The target was the cupin domain protein from Pithoviruses.

Target sequence: MDTTDLVLDLNQSALRNEAYRHAIITTSKTQLVLMTLKLAEDIGKEIHQEDQFIYIVQGKGTAKLWLKTKNGKEIENTYNIYPGISITIPSGTWHNIINSGDIKMKLYTIYSPPEHDEDTYQETKPG

Starting binder: QSILARGQRALARLKSVRQQQYQVKRALKLAQRNGQDTAAIEARLAQIAAQKARVRARNEQIKAQLKQAIAEQTDPDKERKMHMLLNGLQ

Computed backbone of the complex, before any changes:
């Protein structure tokens, strides 16, 4: 029995991951997911109830966050992302992550609370 | 809104069965570590897996209705809630 699932090398896990999405740790309040984006692939513009943290392990690209102004109007903000960059996405924030570099993008993300089934494995981007 | 209320209940049912699955999977790991008989726990997991499949199948109609409601919605706050529910029901 492997009790070390809770302690792991995230950077190496993300680098070895070849799946579009692979949920690897799920607790009652935290979910850790590995993702790999092919060249020119994006996650797609999404909004969800869970808080999300993203950390870029390999590759370069763009993060887009649609943030509300004082008037309640949402304005698109664009950020260059590269290894070592983190993106914190509060609940109810439209966002997208885009691989605009020349190698596969490797990242990990944390949802709070869990967003996907704990056995989620998507070899390629769905739909 | 009726579709918002139905979507919220559908999401709550899915989250409930996921939580049950999580708890029983943890119990299975503990029983395996302790060398205990796991047959009853495995049977419970199969029941929960079947329940989750039924919940997901039931939710397909609600997901379709949410997609239609999003296409017709003009209130940005309601539209955001519909998108969040649709994402959660995957």
């Amino acid at each position: 029995m492997d009790t070390t699932d809770l302690v792991l090398d995230l950077n190496q896990s993300a680098l070895r991951n070849e799946a579009y999405r692979h949920a690897i740790i799920t607790t009652s309040k935290t979910q850790l997911v590995l993702m790999t984006l092919k060249l020119a692939e994006d996650i797609g513009k999404e909004i969800h109830q869970e808080d999300q943290f993203i950390y870029i392990v390999q590759g370069k690209g763009t993060a887009k966050l649609w943030l509300k102004t004082k008037n309640g109007k949402e304005i698109e903000n664009t950020y260059n992302i590269y290894p070592g960059i983190s993106i914190t996405i509060p609940s109810g924030t439209w966002h997208n992550i885009i691989n605009s570099g020349d190698i596969k993008m490797k990242l990990y993300t944390i949802y709070s609370p869990p967003e996907h089934d704990e056995d989620t494995y998507q070899e390629t981007k769905p739909g | 809104q009726s579709i918002l209320a139905r979507g919220q209940r559908a999401l709550a049912r899915l989250k409930s069965v996921r939580q049950q699955q999580y708890q029983v999977k943890r119990a299975l790991k503990l029983a395996q570590r302790n060398g205990q008989d796991t047959a009853a726990i495995e049977a419970r997991l199969a029941q929960i897996a079947a329940q989750k499949a039924r919940v997901r199948a039931r939710n397909e109609q609600i997901k379709a209705q949410l997609k239609q409601a999003i296409a017709e919605q003009t209130d940005p706050d309601k539209e955001r809630k519909m998108h969040m529910l649709l994402n959660g029901l995957q």

All structures and outcomes here were predicted by computation, and none was measured in an assay.

Round 1 made three substitutions in the starting binder: K to H at position 52, R to S at 80 and H to F at 83. K52 had formed a salt bridge with the target's D117, and H83 had rested on its I47 and W94. R80 had reached the target's I47, E74 and G92 backbone, close to the like-charged K68.

Predicted binding was reduced, so the starting design remained the template, the best design so far and the base for further substitutions. H52 only grazed D117, S80 traded the arginine's contacts for a hydrogen bond to W94, and F83 kept W94 alone. Losing salt bridges to an acidic surface was a likely cost.

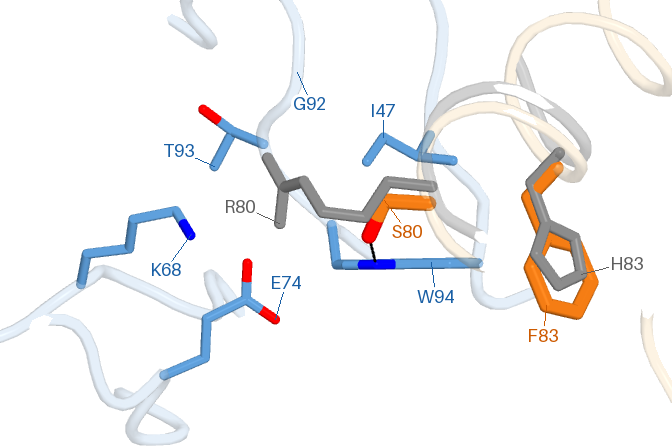
R to S at 80 and H to F at 83 near the target's I47, E74 and W94, with old side chains gray, new ones orange and target residues blue. Dashes in these pictures mark polar contacts in a single prediction; the discussion ignores those that don't recur across predictions.

Round 2 changed helix 1, with L to Y at position 11 and Y to F at 22. L11 had brushed the target's Q49, while Y22 lay against its T26, T27 and S28.

Predicted binding was essentially unchanged, and neither substitution was kept. Y11 leaned on Q49 and hydrogen-bonded to E50, though the binder's H83 lost touch with I47. F22 retained the tyrosine's partners, suggesting that the hydroxyl mattered little.

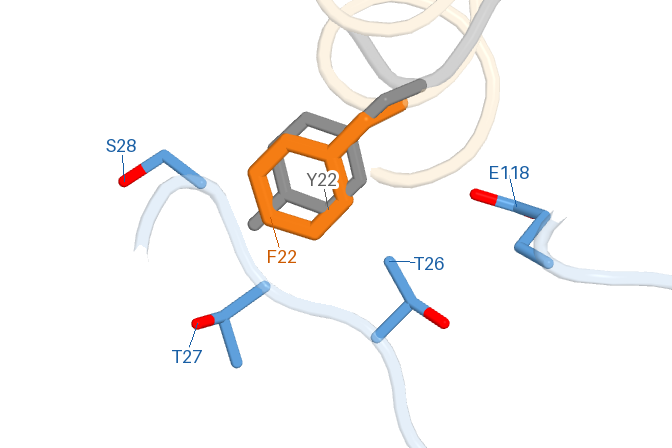
Y to F at 22, beside the target's T26, T27 and S28.

Round 3 tried R to W at position 26 and G to D at 88. R26 had no lasting contact with the target, and G88 just reached its E115.

The pair was computed to be unfavorable and was dropped. W26 settled against the target's L6, but D88 put a negative charge near its E50 and E115. That repulsion may have outweighed the added contacts.

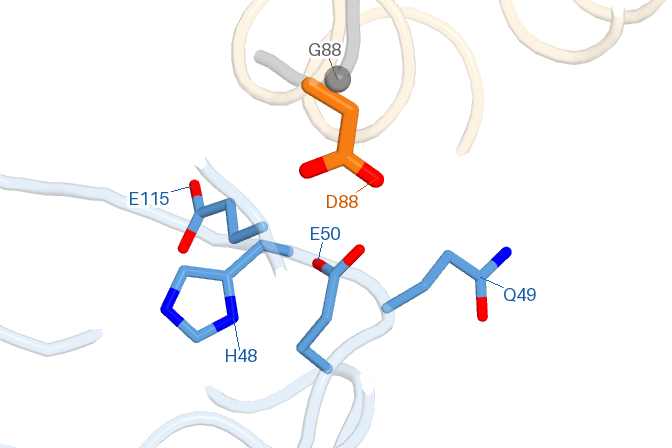
G to D at 88, near the target's E50 and E115.

Round 4 made one substitution, Y to V at position 22, where the ring had covered the target's T26, T27 and S28.

Predicted binding improved, and this became the template. V22 sat against the target's T27 and E118, and over in helix 3 the binder's N87 gained contact with I47. A compact side chain may have let the whole binder seat better than an aromatic ring did.

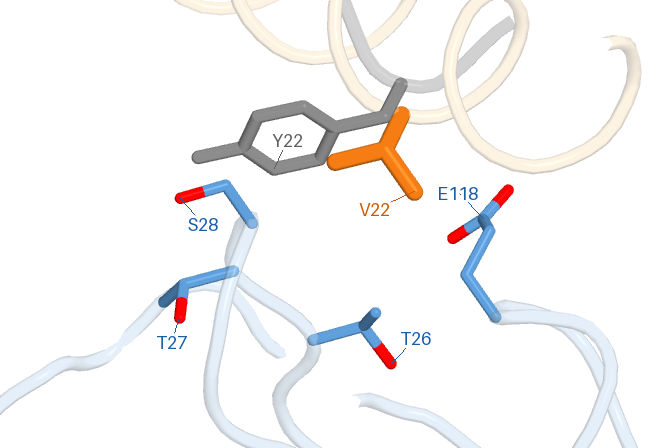
Y to V at 22, with the target's T26, T27, S28 and E118.

Round 5 swapped R to K at position 56 in helix 2. The arginine had formed a salt bridge with the target's D117.

This was predicted to strengthen binding and was carried forward. K56 preserved the bridge, and the binder's neighboring K52 added one to the target's D119. Perhaps the slimmer lysine left more room for the other positive side chains gathered around this acidic loop.

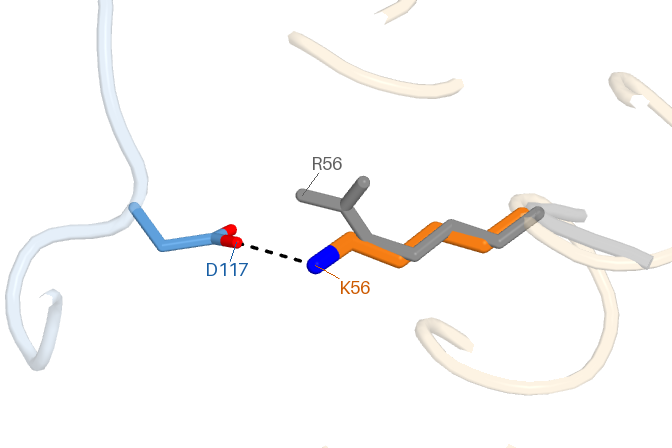
R to K at 56, next to the target's D117.

Round 6 combined R to P at position 18 with K to E at 52. Both old residues had paired with the target's D117. R18 also hydrogen-bonded to the backbone of its E115, and K52 bridged to its D119.

By the model, this variant was far less likely to bind, and it was discarded. No reliable bound arrangement emerged. Proline tends to disrupt helices and glutamate would face the target's aspartates, so either could have been responsible.

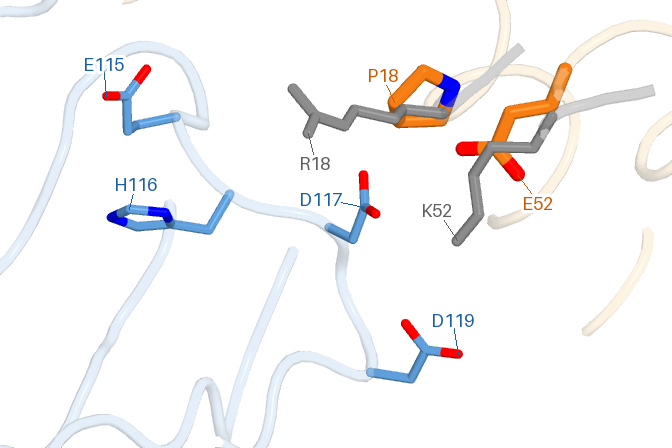
R to P at 18 and K to E at 52, with the target's E115, D117 and D119.

Round 7 brought Q to E at position 8 and K to R at 52. Q8 had no regular partner on the target, whereas K52 bridged its D117 and D119.

The pair was expected to enhance affinity and joined the template. R52 held the same bridges, E8 stayed clear of the target, and the binder's N87 lost its hydrogen bond to E115. Arginine's broad charged tip may span neighboring carboxylates better, but the contacts did not show which substitution helped.

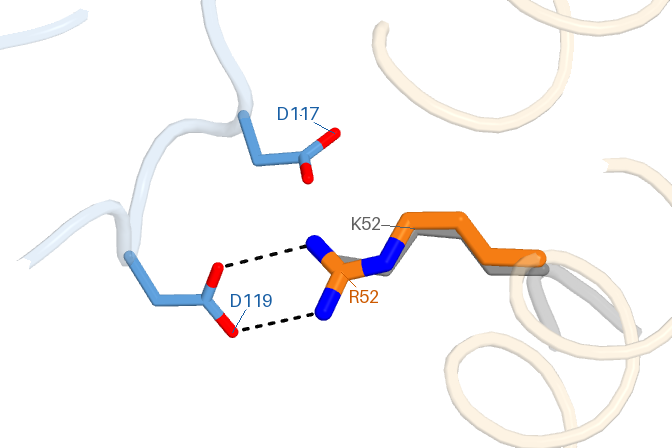
K to R at 52, beside the target's D117 and D119.

Round 8 tested A to Q at position 64, a helix 2 site that had made no consistent contact with the target.

Predicted binding stayed about level, and the template kept its alanine. The glutamine found no partner either, as might be expected away from the interface.

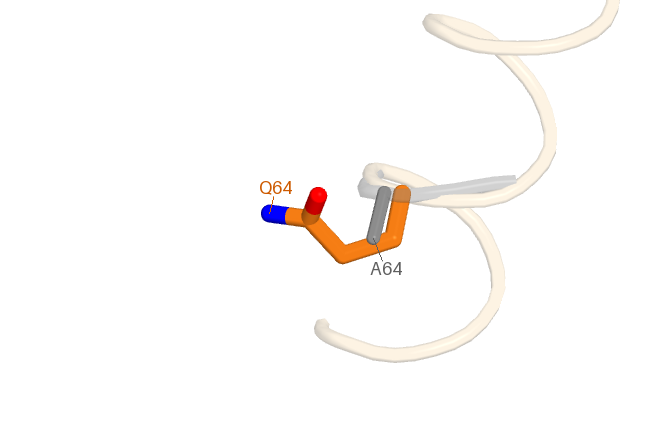
A to Q at 64, with no target residue close enough to draw.

Round 9 paired R to Y at position 18 with L to M at 30. R18 had held the target's D117 and E115 backbone, and L30 had touched its M1.

Predicted binding fell sharply, and both were left behind. Y18 lay against D117 and hydrogen-bonded to the E118 backbone, but could not form a salt bridge. M30 lost M1, and the binder's K15, Q19 and Q21 also gave up contacts. The missing charge at 18 may have unsettled much of helix 1.

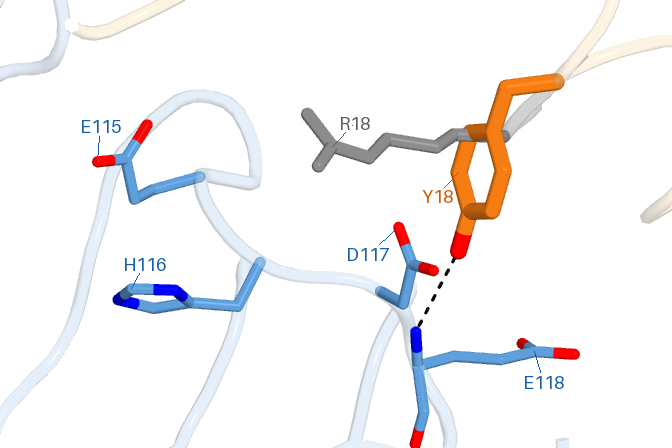
R to Y at 18, along the target's E115, H116, D117 and E118.

Round 10 introduced K to A at position 15, R to N at 18 and R to Q at 80. The old residues had formed salt bridges with the target's E50, D117 and E74, respectively.

The combination was computed to be strongly unfavorable, and the template stood. The model could not place the binder with confidence, probably because positive charges had been removed from several parts of the interface at once.

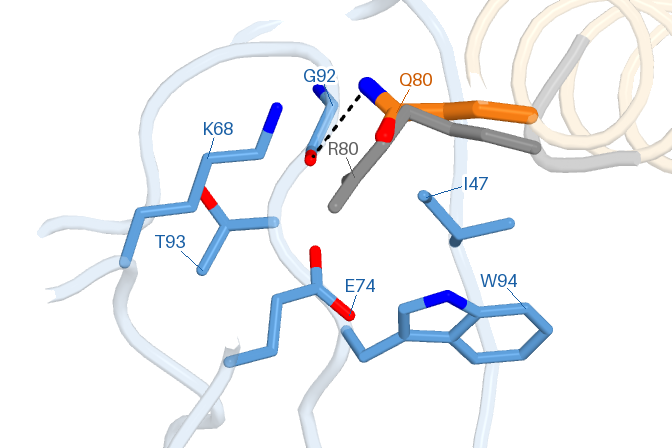
R to Q at 80, near the target's I47, K68, E74 and G92.

Round 11 made Q to E at position 19, K to R at 25 and A to I at 49. Q19 had rested on the target's S28 and hydrogen-bonded to its backbone, K25 had bridged to its E118, and A49 had no stable contact.

Predicted binding improved, and all three entered the template. R25 both bridged to E118 and lay against it, I49 grazed D119, and E19 let go of S28. The binder's Q21 also gained a hydrogen bond to E118, and its K29 met M1. A closer fit around E118 was a plausible reason, though no substitution was tested alone.

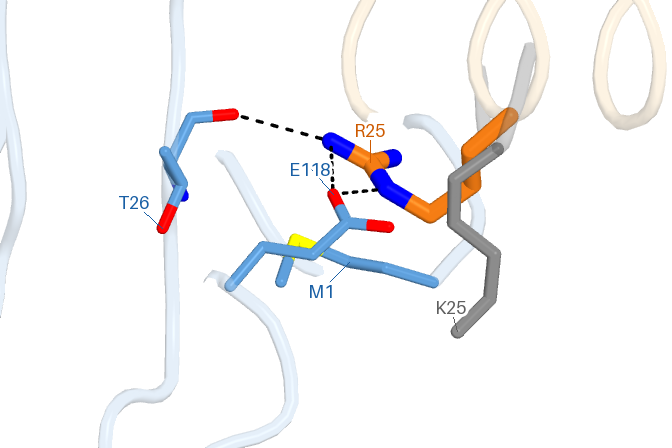
K to R at 25, with the target's M1, T26 and E118.

Round 12 tried V to I at position 22, Q to R at 23 and K to N at 29. V22 had contacted the target's T26, T27 and E118, Q23 had skimmed its S28, and K29 had leaned on its M1 and D2.

The model saw little difference in binding, so the template stayed. I22 kept the threonines, while R23 and N29 made no lasting contact. Position 22 apparently tolerated another branched side chain, and the contacts at 29 seemed dispensable.

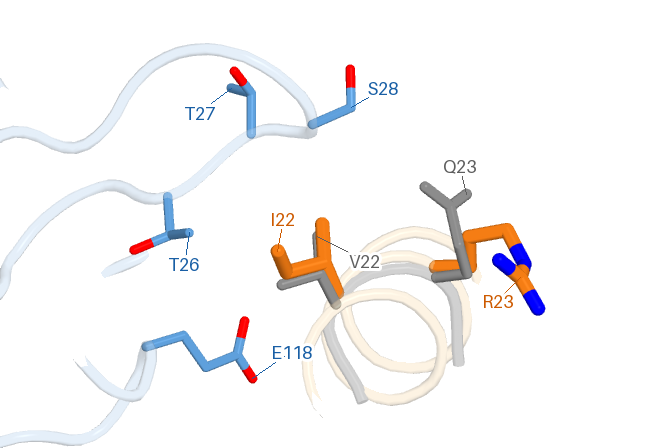
V to I at 22 and Q to R at 23, by the target's T26, T27 and S28.

Round 13 made K to R at position 15, R to K at 80 and L to V at 85. K15 had engaged the target's Q49 and E50, R80 its I47, E74 and G92, and L85 had just brushed its Q49.

Predicted binding was about the same, and none was adopted. Each new residue reproduced its predecessor's contacts, suggesting that either long, positive side chain could serve at 15 and 80.

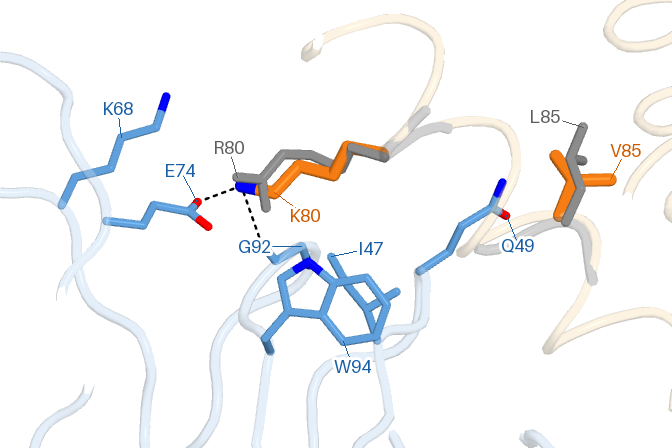
R to K at 80 and L to V at 85, with the target's I47, Q49, E74 and G92.

Round 14 combined R to Y at position 18 with R to S at 25. R18 had held the target's D117 and E115 backbone, and R25 had bridged to its E118.

These were expected to reduce affinity greatly and were not retained. Y18 lay on H116 and D117, and S25 hydrogen-bonded to E118. Both still reached the acidic loop, but neutral contacts seemed a poor replacement for salt bridges.

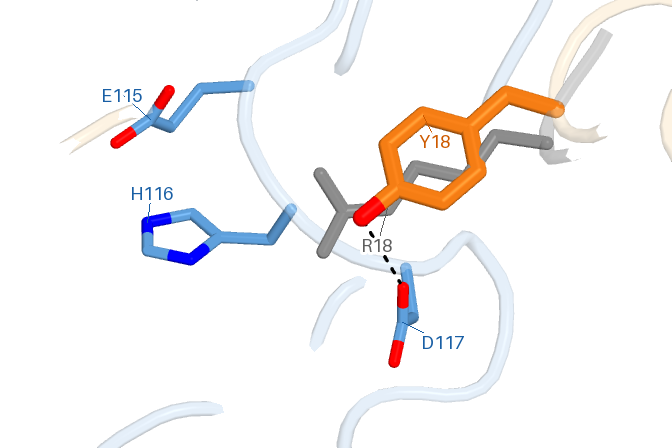
R to Y at 18, beside the target's E115, H116 and D117.

Round 15 tested K to V at position 56 and H to F at 83. K56 had paired with the target's D117, and H83 had rested against its I47 and W94.

The model predicted much weaker binding, and the variant was set aside. F83 kept the histidine's partners, while V56 lost the target altogether. That pointed to the missing salt bridge, although F83 had also appeared in the unfavorable round 1 and could not be cleared.

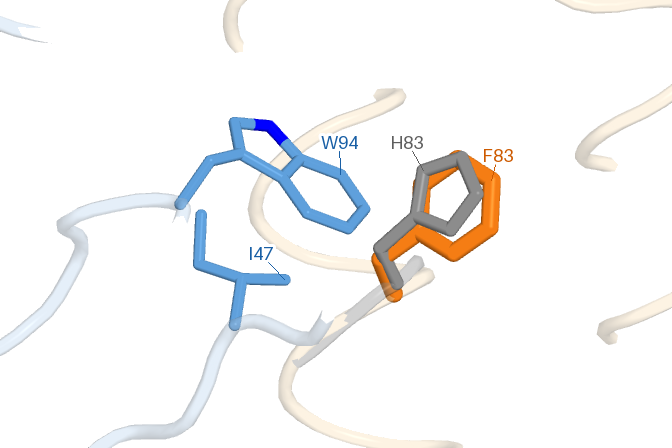
H to F at 83, against the target's I47 and W94.

Round 16 made R to I at position 18, R to N at 33 and R to Q at 52. R18 and R52 had shared the target's D117, with R52 also bridging its D119, while R33 had only glanced off its T3.

Predicted binding was greatly reduced, leaving the template as it was. The binder had no dependable placement, most likely because neutral residues at 18 and 52 left the aspartates short of partners.

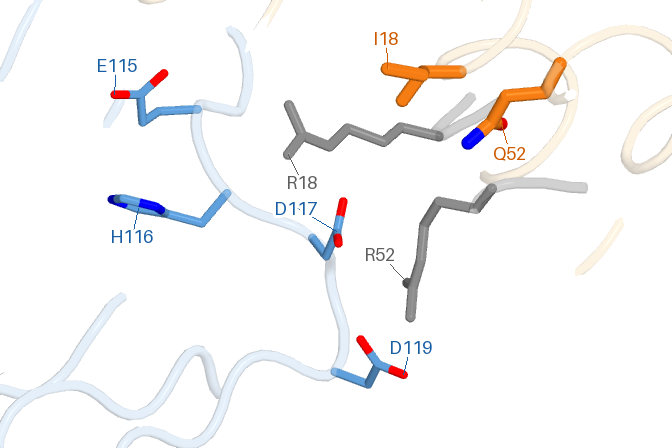
R to I at 18 and R to Q at 52, near the target's E115, D117 and D119.

Round 17 changed only R to Q at position 33, where the arginine had lightly touched the target's T3.

Predicted binding hardly moved, and the substitution was not kept. Q33 made no steady contact, and the binder's K29 slipped off M1 and D2 while its K15 lost a hydrogen bond to Q49. Unlike the charges facing the acidic loop, this one appeared to contribute little.

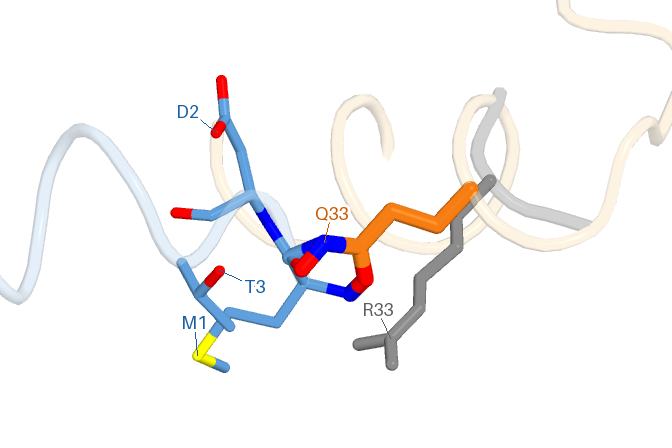
R to Q at 33, near the target's M1, D2 and T3.

Round 18 tried R to E at position 18, I to L at 49 and R to H at 52. Both arginines had bridged to the target's D117, R52 had also paired with its D119, and I49 had grazed that same aspartate.

The set was computed to be highly unfavorable and was dropped. No trustworthy complex was predicted. A negative charge at 18 and a mostly neutral histidine at 52 probably turned attraction to the loop into repulsion.

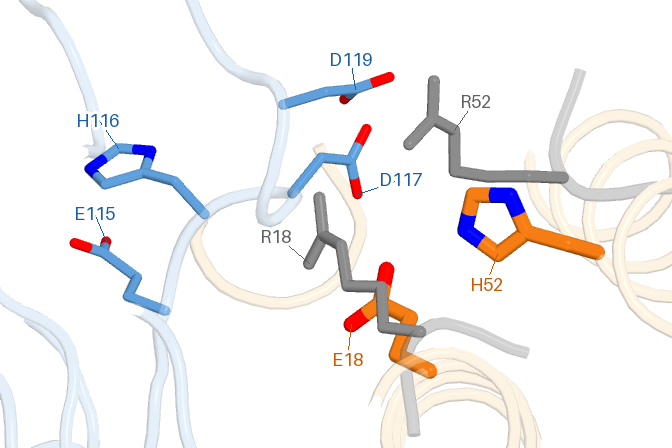
R to E at 18 and R to H at 52, with the target's E115, D117 and D119.

The best design overall was the template from round 11, predicted to bind far better than the start, with a confidently modelled interface. It carried Q to E at position 8, Q to E at 19, Y to V at 22, K to R at 25, A to I at 49, K to R at 52 and R to K at 56.

Final binder: QSILARGERALARLKSVREQQVQVRRALKLAQRNGQDTAAIEARLAQIIAQRARVKARNEQIKAQLKQAIAEQTDPDKERKMHMLLNGLQ

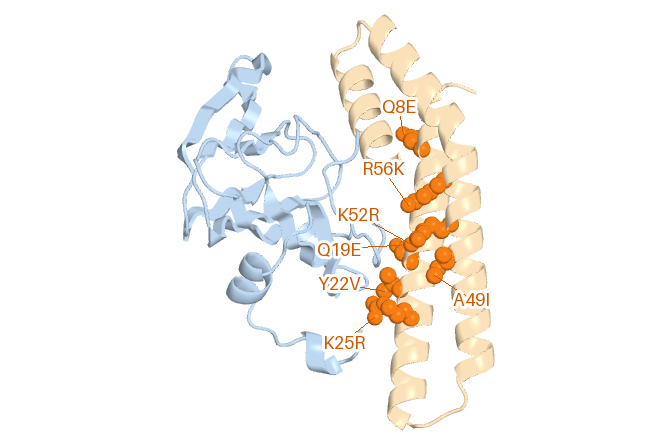
The whole final complex, with the target pale blue, the binder pale orange and side chains that differ from the start as orange spheres.

Above all, the predictions favored long, positive side chains around the target's acidic D117, E118 and D119. In the best design these were R18, R25, R52 and K56. Every variant that replaced R18 was computed to be far worse, although each carried other substitutions too. Against the target's T26 and T27, binder position 22 favored a compact, branched residue over an aromatic one.

Elsewhere, lysine or arginine appeared to suit binder positions 15 and 80, facing the target's E50 and E74. The binder's H83, M84 and N87 covered the patch formed by the target's I47, H48, Q49 and W94, though their individual importance was not established. Positions 29, 33 and 64 seemed tolerant. The predictions argued against neutral or acidic replacements for the charges facing the acidic loop, and more tentatively against an acid at 88, near the target's E50 and E115.